Client: The target is an HPt domain-containing protein from unclassified Candidatus Melainabacteria.

Target sequence: MLDENFQEGFEALRGNFALKLQDKLADLISFEKKLEETNYKLEVLQELYQIIHSISGSSGMFGFSEISEAAHKLEEVLKTVIKGNIIIEPKIINQIKMLLSGLKKEMG

Starting binder: PSKEEIIKQIDEAIEKIQKKIKKIRSGEGNKEEKKEELAKLGNKLIMLLMELIQDFGMDDIETLRKAVRALLEAMEVFKQ

Here is the predicted structure of the unmutated complex.
């Protein structure tokens, strides 16, 4: 009884988190327009990084491993672009697009 | 309540959970009574986390990490 209530409470917390993750998916979809409109400007990539870092860090602790892994892959690319000498090339833009598409698929 | 106040309550709940886990592992006192208290503390932490996430989002990663770790350990100890 007590064990089931405690475990059920944690599953409810995971469910609540999953609902908030859908809000983040909507945010990502809206954010893609901003990326295209600004031609992947550094300041916009930094904003994207914060969103992706939040998803990567939080989803893994709640056991959404596929989402966490997809977010982490994108996080690594963004970190490299932001911290290194920033060269916004078509190859890097396409890589970001592909990884973002993959993350949205895992979240949807 | 403010975000800082909720985080403070979360940190306090984590500390109480950790202390209770130590007492259960030490074999001190009535184990079933302590496990019941642990479950109550765990449920309180769950409610605080739901409030944090609902009102302020999931961006406070360190608070979430500490709290989820405490909950997972508490659930493991509760089943022992």
């Amino acid at each position: 009884m007590l064990d089931e209530n405690f475990q059920e409470g944690f599953e409810a917390l995971r469910g609540n988190f999953a609902l908030k993750l859908q809000d983040k998916l909507a945010d990502l979809i809206s954010f893609e327009k901003k990326l295209e409109e600004t031609n992947y400007k550094l300041e916009v990539l930094q904003e994207l990084y914060q969103i992706i870092h939040s998803i990567s860090g939080s989803s893994g602790m709640f056991g959404f491993s596929e989402i966490s892994e997809a977010a982490h892959k994108l996080e690594e690319v963004l970190k490299t672009v932001i911290k290194g000498n920033i060269i916004i090339e078509p190859k890097i833009i396409n890589q970001i697009k592909m990884l973002l598409s993959g993350l949205k698929k895992e979240m949807g | 309540p403010s975000k800082e106040e909720i985080i403070k309550q979360i940190d306090e709940a984590i500390e109480k959970i950790q202390k209770k886990i130590k007492k259960i592992r030490s074999g001190e006192g009535n184990k079933e009574e302590k496990k019941e208290e642990l479950a109550k503390l765990g449920n309180k932490l769950i409610m605080l986390l739901m409030e944090l996430i609902q009102d302020f989002g999931m961006d406070d990663i360190e608070t979430l990490r500490k709290a989820v770790r405490a909950l997972l350990e508490a659930m493991e100890v509760f089943k022992q």

Consultant: The structures are modeled, so every effect on binding here is a prediction, not a measurement.

Client: What do M50W, R65F, M75Y and F78H do to the starting binder?

Consultant: That variant ranks far worse. Originally, M50 in helix 2 lies against the target's A12 and L13. In helix 3, R65 grazes target M61, M75 covers target F6, Q7 and F10, and F78 also meets F6. The variant has no reliable placement. Its new rings may crowd the interface, but no single mutation can be blamed.

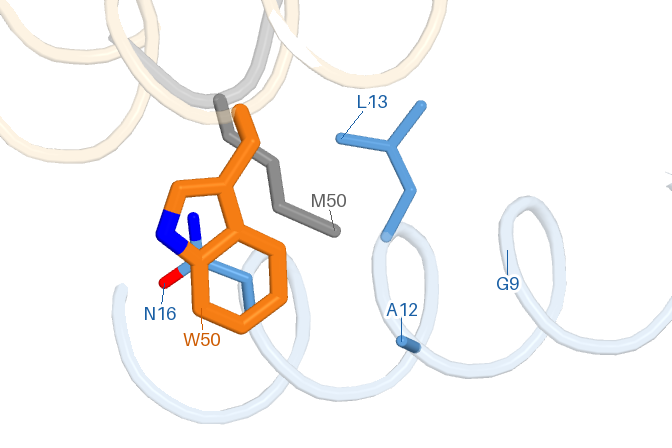
M50W beside target A12 and L13, with the old side chain gray, the new one orange and target residues blue. Throughout, dashed lines are the polar contacts of just the one model drawn; some don't hold up in repeat predictions, and the text doesn't count them.

Client: What about N43P and I46V in helix 2?

Consultant: Binding is predicted to be weaker. I46 reaches the target's F6, G9 and F10, while valine keeps only G9. Proline loses N43's faint contacts and may distort the helix. Elsewhere, binder A39 gains target L2, and binder L71 loses target F10.

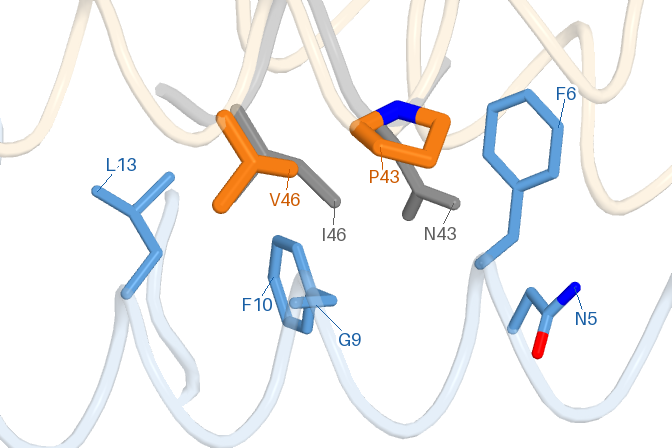
I46V and N43P near target N5, F6, G9 and F10.

Client: And I46L, L71Q, F78L and K79R?

Consultant: By the model, this variant is much less likely to bind. I46, L71 and F78 all rest on target F6, while K79 only brushes target Q7. The new contacts are uncertain, but polar glutamine plausibly suits the target's F6 and F10 rings less well than L71 does.

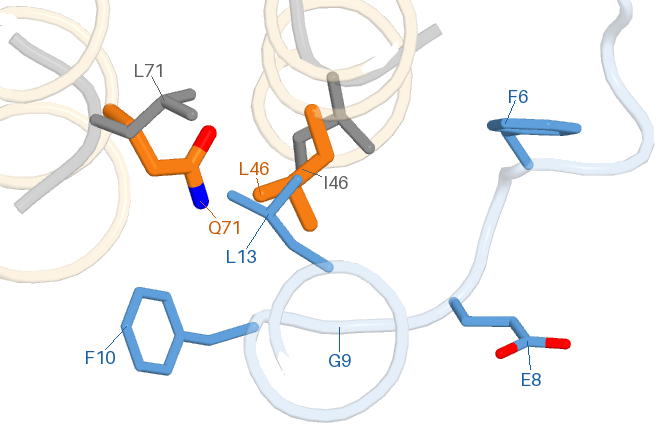
I46L and L71Q near target F6, G9 and F10.

Client: How does Q54Y with M75V fare?

Consultant: It ranks far worse, with no dependable pose. Q54 has a backbone hydrogen bond with target K20, which a bulky tyrosine might disturb. Valine is shorter than methionine and less suited to helices, so it may fail to span the target's F6, Q7 and F10.

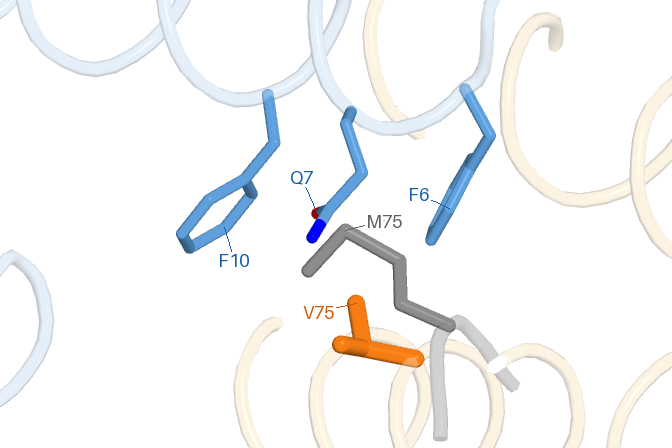
M75V facing target F6, Q7 and F10.

Client: What about M75L with K79E?

Consultant: The pair ranks worse. Leucine keeps methionine's partners, E79 forms a hydrogen bond with target Q7, and binder A39 gains target F6. These contacts don't explain the decline.

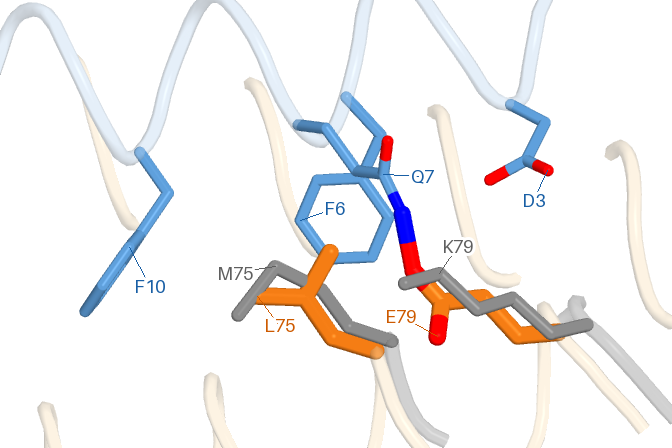
M75L and K79E near target F6, Q7 and F10.

Client: And I46R with F78L?

Consultant: This variant is predicted to bind more tightly and becomes the template, the design that further mutations build on. R46 keeps target G9 and trades F6 and F10 for L13, probably using the nonpolar stem of its side chain. L78 retains target F6 and adds D3. Either mutation could be responsible.

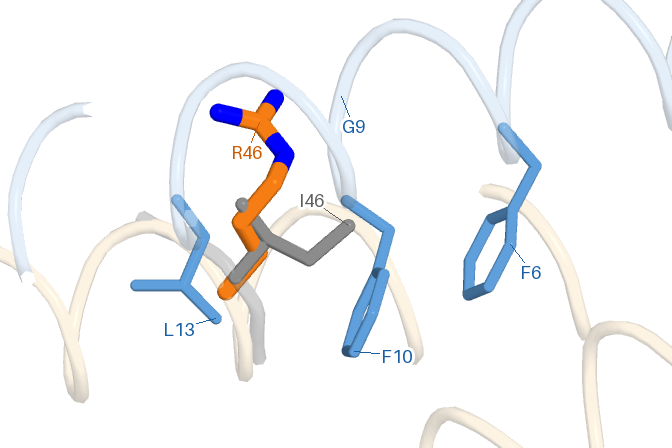
I46R among target F6, G9, F10 and L13.

Client: On that template, what do M58A and M75S do?

Consultant: Predicted binding is much weaker. M58, in the binder's loop, nestles among the target's F17, K20, L21 and K24, with a backbone hydrogen bond to S54. Alanine keeps only F17, and S75 keeps only target F6. Binder L71 and L78 also lose target F10 and D3, respectively. The small side chains probably leave both patches underfilled.

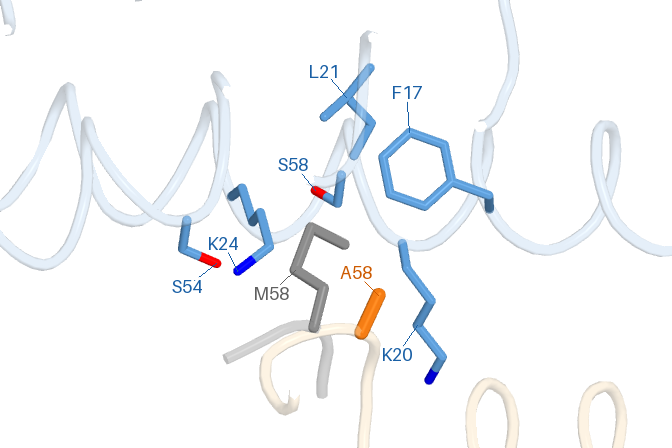
M58A beside target F17, K20, L21 and K24.

Client: How about I53Y and I61Q?

Consultant: They rank far worse. In the template, I53 in helix 2 leans on target K20, and I61 in helix 3 on target H53 and G57. The model cannot settle on a binding position for the variant. Glycine exposes a flat patch of helix, which may prefer a compact nonpolar partner to glutamine.

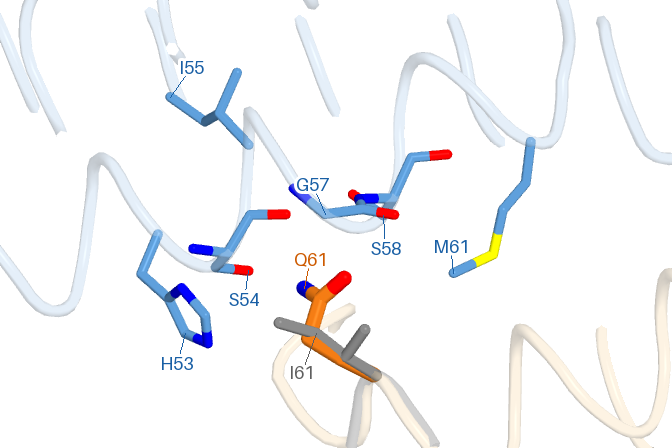
I61Q, overlaid on the template's pose, near target H53, S54 and G57.

Client: What happens with E36Y, A39E, M50Q and L71N?

Consultant: Binding becomes much less likely, by the model, and no clear pose emerges. E36 and A39 only skim the target, whereas M50 sits on its A12 and L13, and L71 on its F6 and F10. Making those two hydrophobic residues polar is the likelier cost.

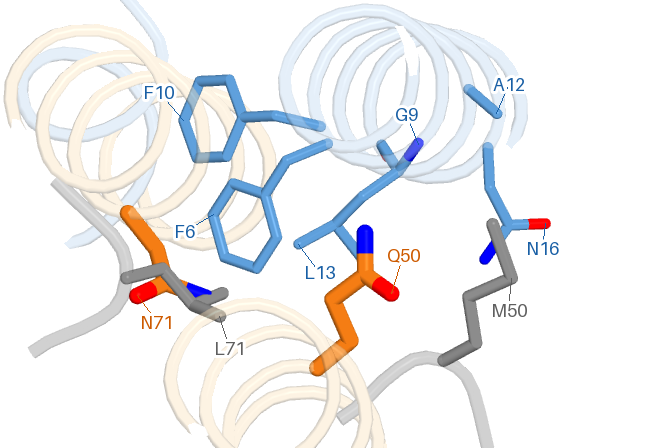
M50Q and L71N, overlaid on the template's pose, near target F6, F10, A12 and L13.

Client: And K35D, M58I, V68Y and M75L?

Consultant: This set ranks far worse and cannot be placed with confidence. K35 hardly reaches target L2, while both methionines make broad contacts. V68 tucks against the target's F10, M61 and F62, where tyrosine may be too large, though its effect isn't isolated.

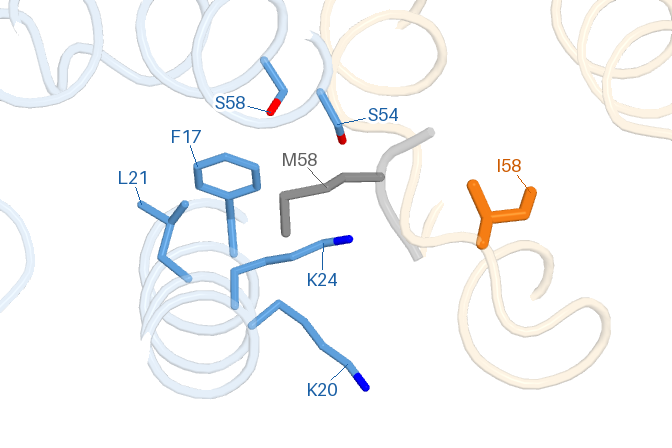
M58I, overlaid on the template's pose, beside target F17, K20, L21 and K24.

Client: What of R46K, M50R, I53V and L71F?

Consultant: The model predicts much weaker binding, without a trustworthy pose. R46 and M50 share target L13, and I53 meets target K20. Arginine at 50 may put charge on a nonpolar patch, and phenylalanine at 71 may crowd the target's F6 and F10.

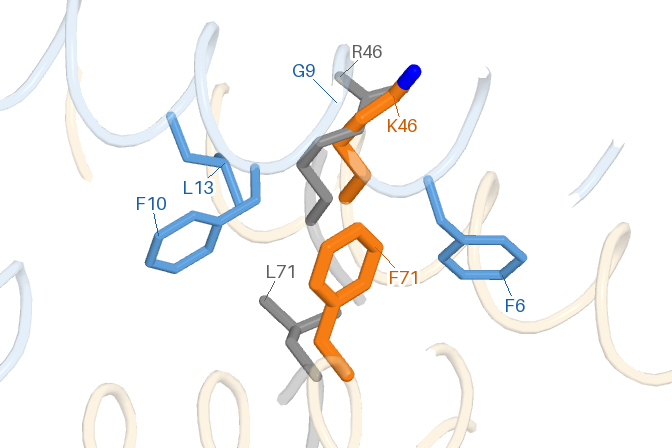
L71F and R46K near target F6, G9, F10 and L13.

Client: How do K35V, I53K, R65A and A74Q fare?

Consultant: They rank far worse, leaving the new contacts uncertain. Lysine at 53 could repel target K20, where isoleucine offers a nonpolar surface. Alanine may lose the template's contact between R65 and target M61, and glutamine brings a polar group to A74's spot on target F6.

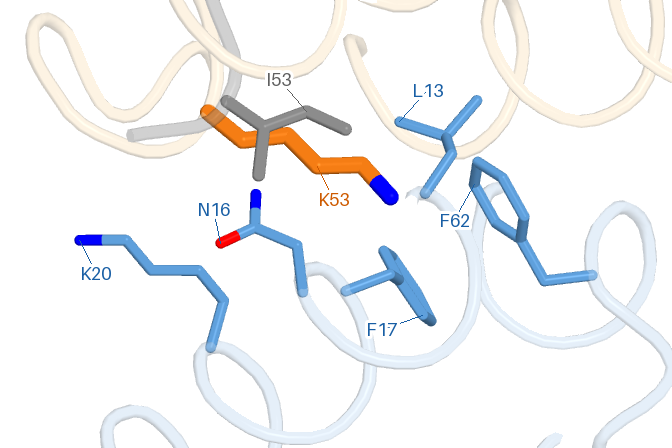
I53K, overlaid on the template's pose, near target N16, F17 and K20.

Client: And R65L with K79G?

Consultant: This variant is far less likely to bind, by the model, and has no reliable placement. R65 lies on target M61, while K79 just grazes target D3 and Q7. Such modest contacts don't explain so large a drop, though glycine may loosen helix 3.

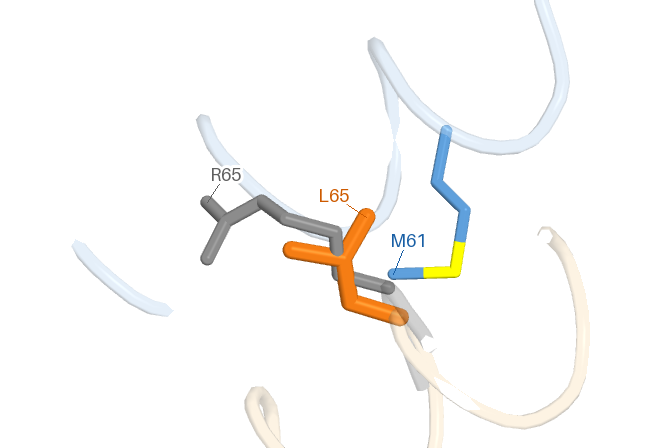
R65L beside target M61.

Client: What about E36F and D59F?

Consultant: Expected binding is much weaker. E36 scarcely meets target L2, but D59 in the loop forms a salt bridge with target K24 and a hydrogen bond with target S54. The variant's pose is unresolved, but a phenylalanine side chain can make neither bond, which probably matters.

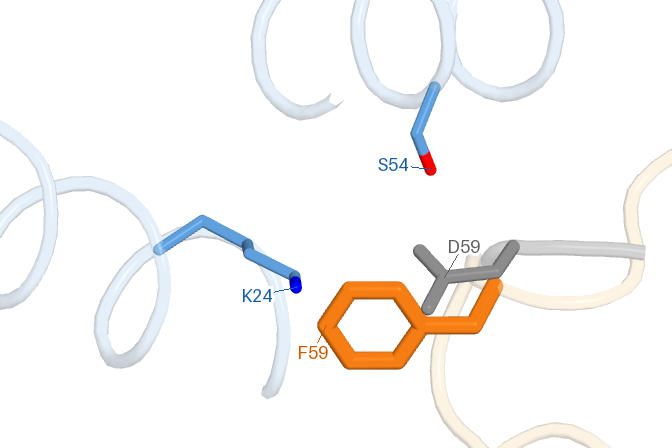
D59F beside target K24 and S54.

Client: What do E4A, M58I, I61V and A74I do?

Consultant: This variant ranks better and becomes the template. I58 preserves methionine's contacts, so M58I is tolerable here despite its earlier appearance in a poorly ranked variant. V61 keeps target G57 and exchanges H53 for S54. I74 offers target F6 more nonpolar surface than alanine, and binder I53 gains target N16. Position 4, in helix 1, has no lasting target contact either way. A snugger fit may explain the gain, but no mutation earns the credit alone.

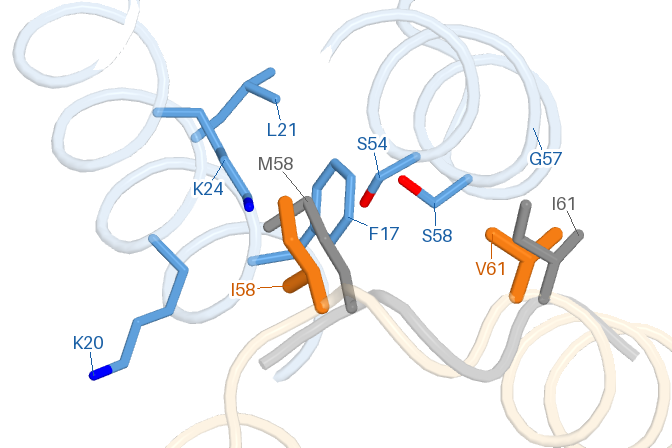
M58I and I61V near target F17, K20, L21, K24, S54 and G57.

Client: And N43E, L49M, V61R and K79Q?

Consultant: Against the new template, they rank far worse, with no convincing pose. N43 and K79 are peripheral, and L49 rests on target L13. V61 sits close against target S54 and G57, where a long, charged arginine may not fit.

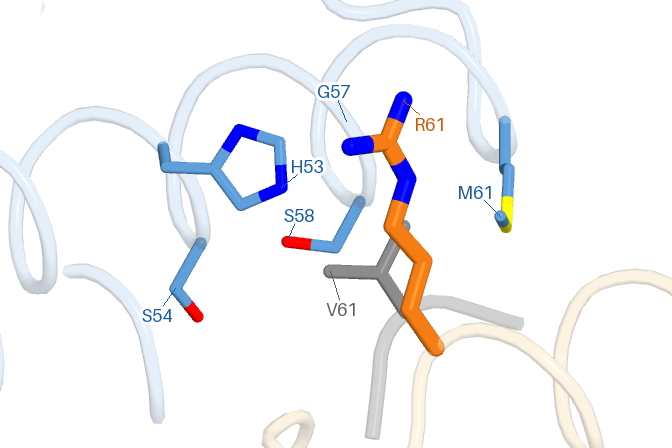
V61R near target H53, S54 and G57.

Client: Which design ranks best overall?

Consultant: The one carrying I46R and F78L, followed by E4A, M58I, I61V and A74I. It ranks far better than the start, and its interface is confidently predicted.

Final binder: PSKAEIIKQIDEAIEKIQKKIKKIRSGEGNKEEKKEELAKLGNKLRMLLMELIQDFGIDDVETLRKAVRALLEIMEVLKQ

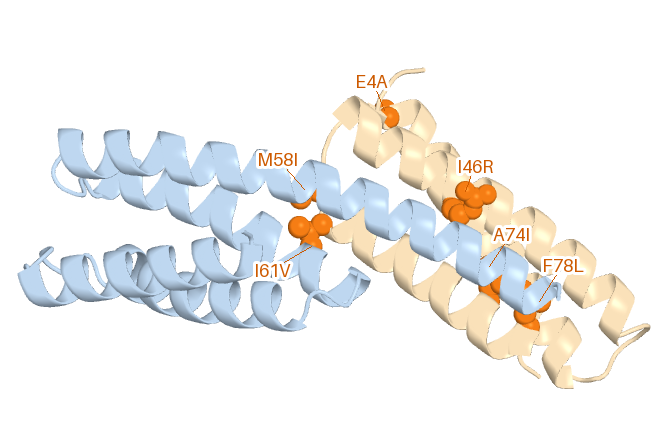
The final complex, with the target pale blue, the binder pale orange and side chains that differ from the start as orange spheres.

Client: So what does this target want from a binder?

Consultant: The predictions favor nonpolar, nonaromatic side chains around the target's F6 and F10, supplied by binder V68, L71, L72, I74, M75 and L78. In helix 2, R46, L49 and M50 cover target L13, while I53 meets target N16 and K20. In the loop, they favor isoleucine or methionine at 58 against target F17 and L21, and aspartate at 59 for target K24 and S54. Valine or isoleucine at 61 suits the patch over target G57.

Variants rank worse when they shrink 58 or 75 to a tiny residue, put polar groups at 50, 53, 61 or 71, or add large rings at 50, 59, 68 or 71. Proline or glycine in the helices also looks unfavorable. Because the mutations come in groups, each of these preferences is an inference.